# Substitutions in a minibinder against a lactoylglutathione lyase family enzyme

The target is a catechol 2,3-dioxygenase-like lactoylglutathione lyase family enzyme from Sphingomonadales.

Target sequence: MSETGVLNQMAFVVPNIEEAIDFWTGTMGVGPFFVFPDLHAERADYRGQDLIYKFGAAIAYSGDLNVELIEPRGPSIFDDFLKAGGKGVHHTCRFVDDMESAQAELEARGGKRIQGATFGPGSEIAYFDMTGDESVILELAQLPPESQGLFEAVKAAGANWDGKTKTMSLAM

Starting binder sequence: SNAEVLKIFTLNFKGEDYIIIVFRDDGETKFNLVNKKTKGLIKGNVLIKSKDIVKEAKEKAKEILS

Folding the sequences together gives this model.
């Protein structure tokens, strides 16, 4: 059972992440975005098949809401969304401490896992179709301490944003 | 503008936790000092001059907090 039912993130799948960042910083007043231009997982599955999917991502905070922008770089549920003519919000996300029990709860409520990944020890992401037609997709994200520290820094940067700095990249 | 994050770390000082974000922007290396609990900015855009960016950031942060 979920202790809160809190939605921690709203994720948008976009054809061009740089243009999306310009829109979110300029028009929506949300920033700065921490940018991860080429992500891929250590292990991944896509619709029941072992397939490592790739994407670019950027995250920022609007108050307590994490805003994630995703640009697909090949086959994935993100790519499927764009190819089907999808626009806007693709999924929401809940941060969890125990993926196994959270996944079991969603499955008991009729959710079906459609995609997942691990990014190293203590890291797991899973996407669930909650409606049978993918109109409501929920991500469960289990994050290790260093990723949690990064998300805290992103939230702090948003709370203190100067209104000018659009992106924060990580040093090579 | 676009900045480059060089380091993100936590500093504990007198029983309180702070976030230090060290970044390069427009050719300058700077840090922001944030209260971890409240997320409130204590001081922003503090210049770092030395090559040991973590050491200088910690020293200056402790001065600011004193």
């Amino acid at each position: 059972m979920s202790e809160t039912g809190v939605l921690n993130q709203m994720a948008f799948v976009v054809p061009n992440i740089e243009e999306a960042i310009d829109f979110w910083t300029g028009t929506m007043g949300v920033g700065p975005f921490f940018v991860f231009p080429d992500l891929h997982a250590e292990r991944a599955d896509y619709r029941g098949q072992d397939l490592i999917y790739k994407f670019g991502a950027a995250i920022a905070y609007s108050g307590d809401l994490n805003v994630e922008l995703i640009e697909p770089r090949g086959p994935s549920i993100f790519d499927d969304f764009l190819k089907a003519g999808g626009k806007g919000v693709h999924h929401t996300c809940r941060f969890v401490d125990d993926m196994e029990s959270a996944q079991a709860e969603l499955e008991a409520r009729g959710g079906k896992r459609i995609q997942g990944a691990t990014f190293g020890p203590g890291s797991e992401i899973a996407y669930f179709d909650m409606t049978g037609d993918e109109s409501v997709i929920l991500e469960l994200a289990q994050l290790p301490p260093e990723s949690q520290g990064l998300f805290e820094a992103v939230k702090a940067a948003g709370a203190n944003w100067d209104g000018k700095t659009k992106t924060m990249s990580l040093a090579m | 503008s676009n900045a480059e994050v060089l380091k993100i770390f936590t500093l504990n000082f007198k029983g309180e936790d702070y976030i230090i974000i060290v970044f390069r922007d427009d050719g300058e290396t700077k840090f922001n000092l944030v209260n971890k609990k409240t997320k409130g900015l204590i001081k922003g855009n503090v210049l770092i001059k030395s090559k040991d960016i973590v050491k200088e950031a910690k020293e200056k942060a402790k001065e600011i907090l004193s």

All structures and binding outcomes here are computed predictions, and none has been measured.

1. The substitution G40K, in a binder loop, makes predicted binding much stronger than that of the starting design. The glycine only grazes the target's N160, and so does the lysine, so direct contact does not explain the gain. What changes is the salt bridge to E152 on the target's helix, which passes from the binder's K36 to its K39. Glycine allows unusual backbone freedom, and replacing it may settle the loop in a shape that presents K39 better. G40K is carried forward, and this mutant becomes the running best.

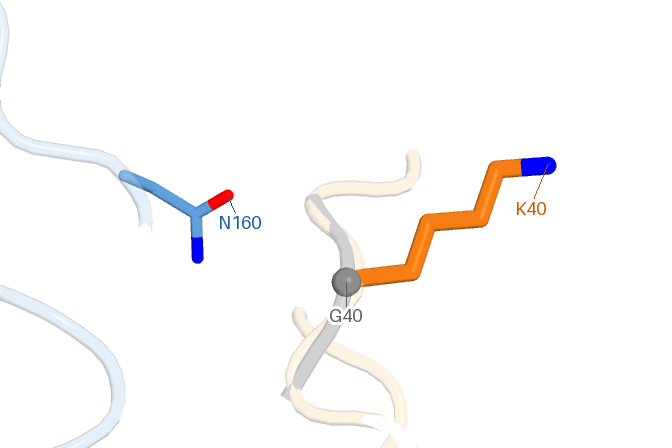
G40K beside the target's N160, with the old side chain in gray, the new one in orange and the target in blue. These views use one predicted model apiece and draw its polar contacts as dashes; the text follows the consensus of the predictions, so the two can differ.

2. V5R, in the binder's first strand, is strongly disfavored by the calculation. In the running best, V5 nestles against the target's F34, M168, S169 and L170, while its backbone hydrogen bonds to that of S169. Valine suits this setting because it is compact, nonpolar and comfortable in a strand. The arginine mutant cannot be placed reliably on the target, so there are no new contacts to examine. A reasonable inference is that this largely hydrophobic patch accommodates a long, charged side chain poorly. V5 stays.

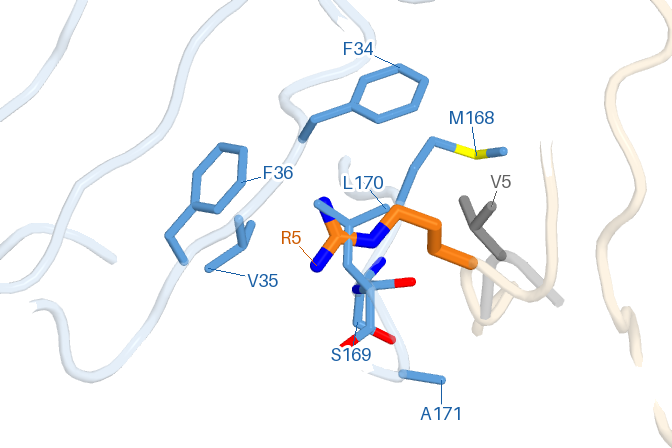
V5R laid onto the earlier design's pose, with target residues including F34, M168, S169 and L170.

3. With I19V, in the binder's second strand, predicted binding is much weaker. I19 rests against E152 and A153 on the target's helix. Valine keeps the branched, nonpolar character of isoleucine and is just one carbon smaller, yet the calculation finds no dependable bound arrangement for the mutant. The missing carbon may be needed to fill the space against the helix, although without a trustworthy structure this remains a guess. The running best keeps I19.

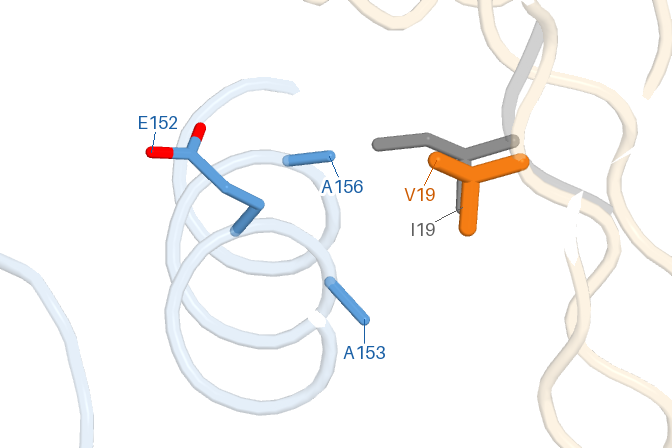
I19V with the target's E152, A153 and A156.

4. The mutant V5T has far weaker predicted binding than the running best. Threonine has nearly the shape of valine, with a hydroxyl in place of a methyl group. Where valine lies against the target's F34, M168, S169 and L170, threonine leaves the binder without a well-defined position on the target. Together with V5R, this suggests that polarity is itself a problem here. Burying a hydroxyl means giving up hydrogen bonds to water, a cost that nonpolar neighbors cannot repay. The substitution is dropped.

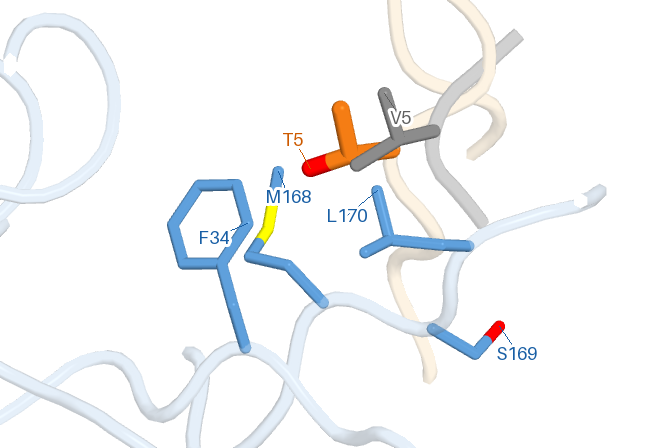
V5T superimposed on the earlier design's pose, among the target's F34, M168, S169 and L170.

5. The calculation heavily disfavors K39A, in the binder loop that also holds K40. K39 forms a salt bridge with the target's E152, lies along K155 and A156, and hydrogen bonds through its backbone to N160. Alanine retains only the backbone bond, and elsewhere the binder's V5 loses its packing against the target's S169. The binder's K36 resumes its salt bridge with E152, but that does not rescue the mutant. Lysine probably serves in two ways at position 39, its charged tip pairing with the glutamate while its hydrocarbon stem covers the helix surface. K39 is retained.

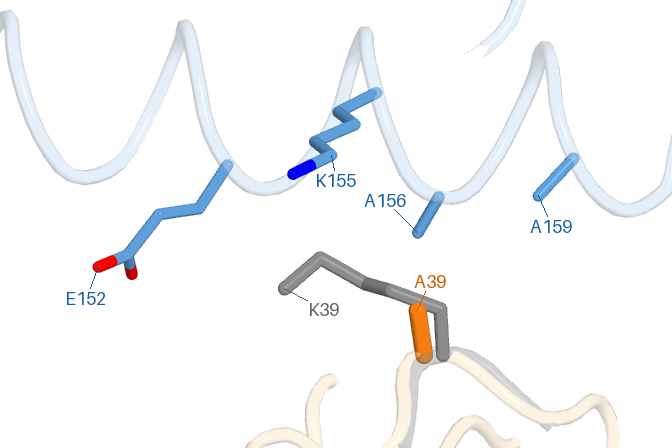
K39A near the target's E152, K155, A156 and A159.

6. I19L, in the binder's second strand, leaves predicted binding much weaker. Isoleucine contacts the target's E152 and A153, whereas leucine keeps only A153. The binder also loses the salt bridge from K39 to the target's E152, along with a hydrogen bond from the A3 backbone and packing by V5 at the target's S169. Leucine and isoleucine have the same atoms but branch at different carbons. With I19V in mind, it seems that this position needs both the length and the branching of isoleucine, which remains in place.

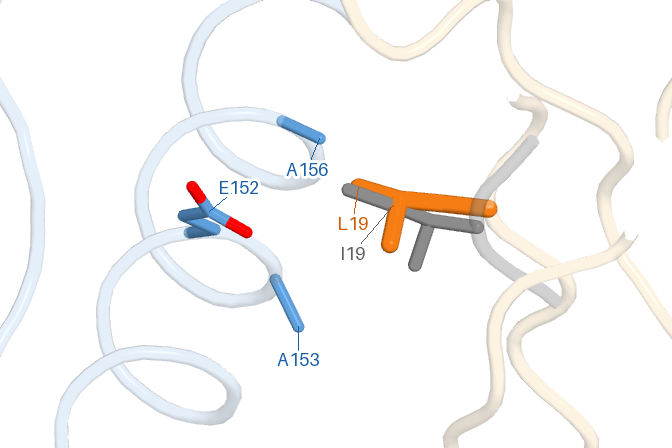
I19L alongside the target's E152, A153 and A156.

7. D25Q, in the binder's second strand, is strongly favored by the calculation. The aspartate has no consistent contact with the target, while the glutamine hydrogen bonds to T165 in a target loop. Glutamine is longer and uncharged, and its amide can both donate and accept hydrogen bonds, which may let it engage a partner that aspartate misses. The binder's S1 gives up its backbone bonds to the target's K164 and K166, apparently an affordable loss. The running best now carries G40K and D25Q.

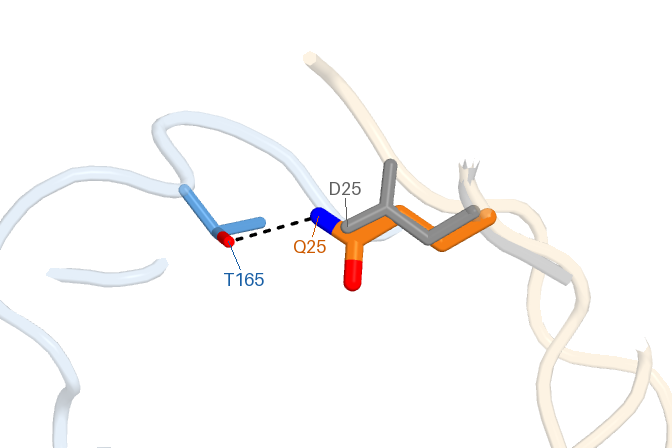
D25Q next to the target's T165.

8. Predicted binding becomes weaker with V34W, in the binder's third strand. Valine touches the target's A156. Tryptophan covers A156 and A157 and hydrogen bonds to the backbone of A156, and the binder's I21 gains contact with the target's F34. Against these additions, the backbone of the binder's K39 loses its hydrogen bond to the target's N160. The bulky double ring may push the neighboring binder loop out of position, so that a broader contact still gives a poorer overall fit. Tryptophan is not carried forward.

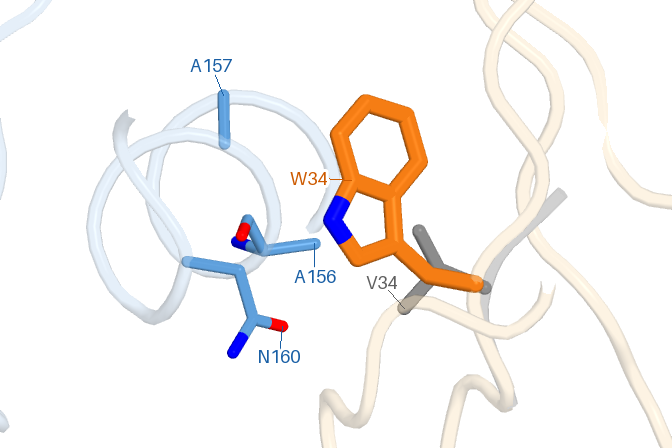
V34W with the target's A156, A157 and N160.

9. A3V, in the binder's first strand, is disfavored relative to the running best. A3 pairs its backbone with those of the target's T167 and S169, as neighboring strands do in a sheet, and sits against M168. Valine keeps the M168 contact and the pairing with S169, but loses the pairing with T167 and a further hydrogen bond to S169. The binder's N2, F23 and Q25 also lose their respective contacts with the target's T167, M168 and T165. Valine normally suits strands, so the likely trouble is extra bulk where the chains must lie close together. A3 stays.

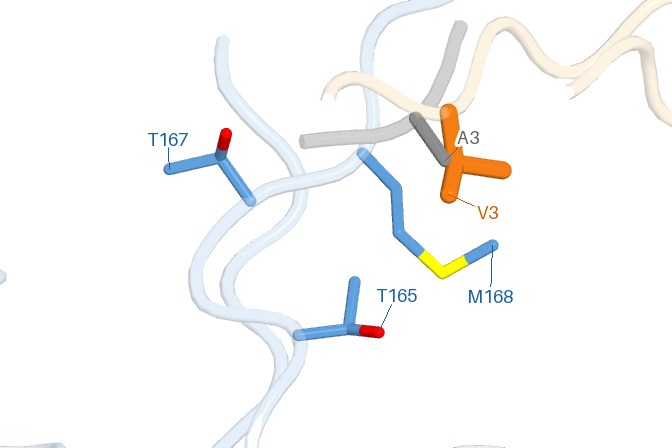
A3V beside the target's T165, T167 and M168.

10. The substitution I8R, further along the binder's first strand, gives much weaker predicted binding. Isoleucine lies against the target's A153, while arginine contacts L150 instead, and the binder's I19 also loses touch with A153. In the running best, the binder's I8, I19 and I21 gather around this small alanine. A flexible, charged side chain probably disrupts that nonpolar cluster, and reaching L150 does not compensate. The binder keeps I8.

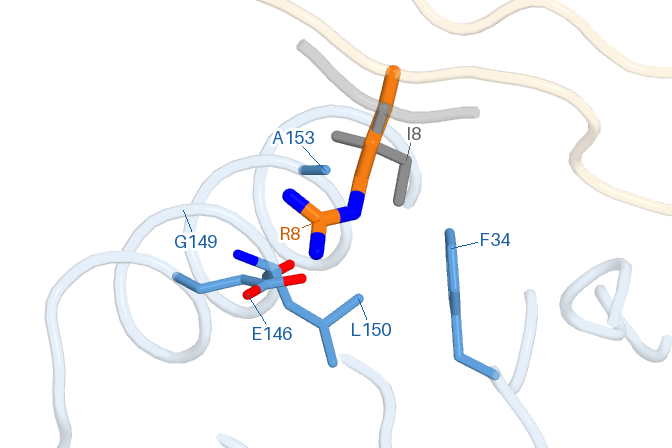
I8R with the target's F34, E146, G149, L150 and A153.

11. L41F, in a binder loop, is sharply disfavored by the calculation. L41 leans on the target's N160 and hydrogen bonds to it through the backbone. Phenylalanine keeps the packing but not the bond. The binder's K39 also loses its own backbone bond to N160, its contact with A156 and its salt bridge with E152, which reverts to the binder's K36. The rigid ring appears to rearrange the loop, illustrating how a side chain can affect contacts made by the backbone and by its neighbors. L41 is retained.

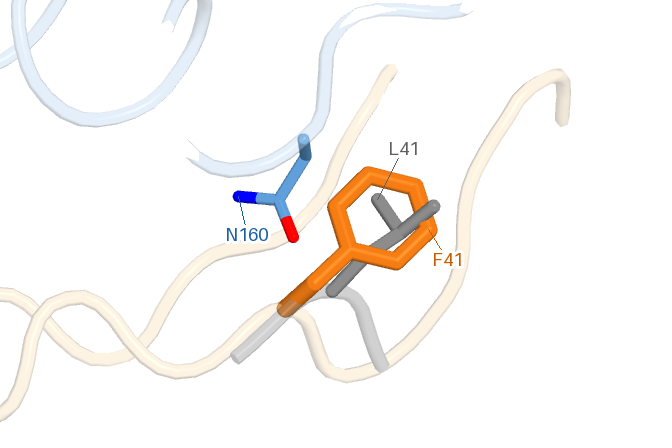
L41F next to the target's N160.

12. With V34Y, in the binder's third strand, predicted binding is stronger. Tyrosine extends the valine's contact with the target's A156 to include A157 and N160. The binder's I21 gains packing against the target's F34, and its K39 against E152. Alanines leave a shallow surface on a helix, over which a flat ring can lie. Unlike tryptophan, tyrosine covers this surface while preserving the backbone bond from K39 to N160, which may explain their opposite outcomes. V34Y joins G40K and D25Q in the running best.

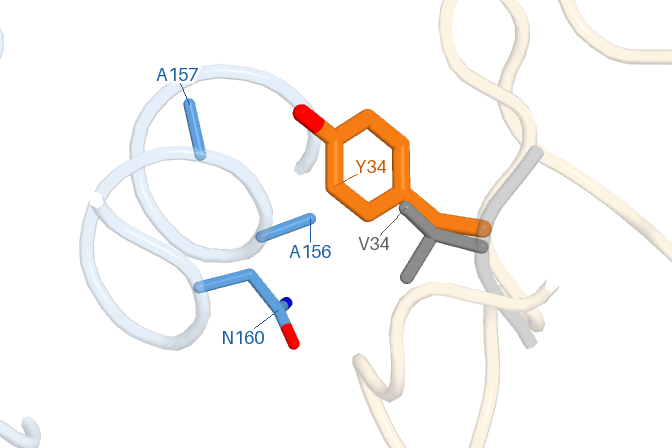
V34Y alongside the target's A156, A157 and N160.

13. I42V, in the binder's fourth strand, leaves predicted binding essentially unchanged. Neither side chain makes lasting contact with the target. The same exchange is very costly at the binder's position 19, so how conservative a substitution proves depends on where it sits. The running best keeps I42.

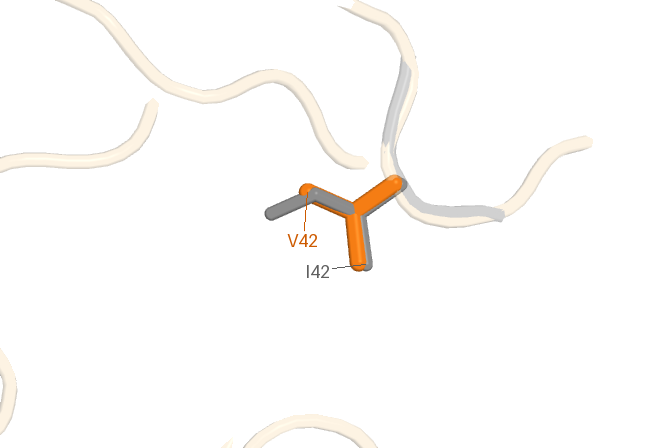
I42V, with no target residue near enough to be drawn.

14. The calculation neither favors nor disfavors N2S, in the loop at the binder's amino terminus. Asparagine hydrogen bonds to the target's T167, whereas the shorter serine only brushes T165 and T167. Meanwhile, the binder's S1 regains a backbone bond with the target's K166. These changes may offset each other, or bonds at the end of the chain may simply contribute little. N2S is not carried forward.

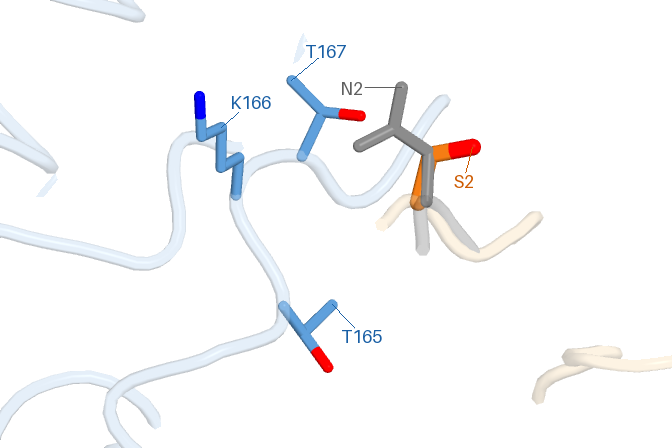
N2S near the target's T165, K166 and T167.

15. Predicted binding is far weaker for I19N, in the binder's second strand. The close fit of isoleucine against the target's E152 and A153 dwindles to a glancing contact. The binder's I8 also parts from A153, and its K39 loses both packing and the salt bridge with E152. A small polar amide is a poor stand-in for a branched hydrocarbon. Taken with the valine and leucine mutants, this suggests that the particular shape of I19 also supports the contacts around it. I19 stays.

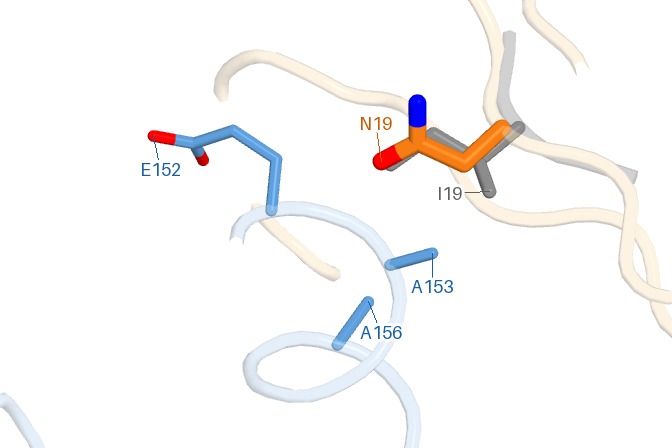
I19N with the target's E152, A153 and A156.

16. A3F, in the binder's first strand, is strongly disfavored by the calculation. Phenylalanine keeps the contact with the target's M168 and the backbone pairing with S169, and adds contact with T165, but the pairing with T167 disappears. So do the hydrogen bonds from the binder's N2 and Q25 to the target's T167 and T165, respectively. These losses also occur with A3V, supporting the inference that a larger side chain holds this end of the strand away from the target. Alanine is kept.

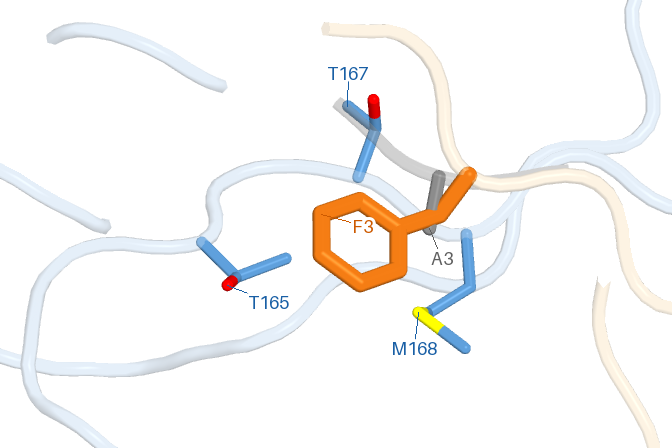
A3F beside the target's T165, T167 and M168.

The best design overall is mutant 12, which combines G40K, D25Q and V34Y. Its predicted binding is much stronger than that of the starting design, and its interface is modelled with confidence.

Final binder sequence: SNAEVLKIFTLNFKGEDYIIIVFRQDGETKFNLYNKKTKKLIKGNVLIKSKDIVKEAKEKAKEILS

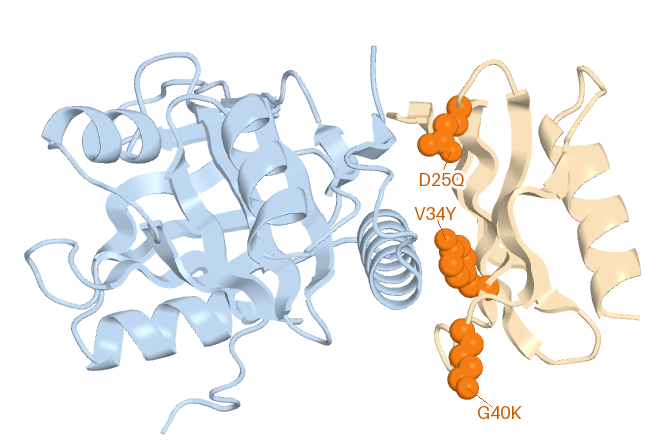
The whole final complex, with the target in pale blue, the binder in pale orange and the side chains that differ from the start as orange spheres.

The predictions favor a binder that engages both the target's strand at T167 to S169 and its helix around E152 to N160. Along the strand, they favor backbone pairing, with a small alanine at binder position 3 and a nonpolar valine at position 5 facing the target's F34, M168 and L170. Glutamine at binder position 25 adds a hydrogen bond to the target's nearby T165.

Along the helix, the predictions favor isoleucines at binder positions 8 and 19 against the target's A153, and tyrosine at position 34 over A156, A157 and N160. In the binder loop, they favor lysine at 39 to pair with the target's E152, lysine over glycine at 40, and leucine at 41, with the backbones of 39 and 41 bonded to the target's N160.

The binder substitutions to avoid, according to the calculation, are added bulk at position 3, polar or charged residues at 5, arginine at 8, even close relatives of isoleucine at 19, tryptophan at 34, truncation at 39 and phenylalanine at 41. Positions 2 and 42 tolerate the modest changes tried. Across these mutants, a new contact tends to be favored only when the strand pairing, the nonpolar cluster around the target's A153 and the loop's hold on the helix all survive.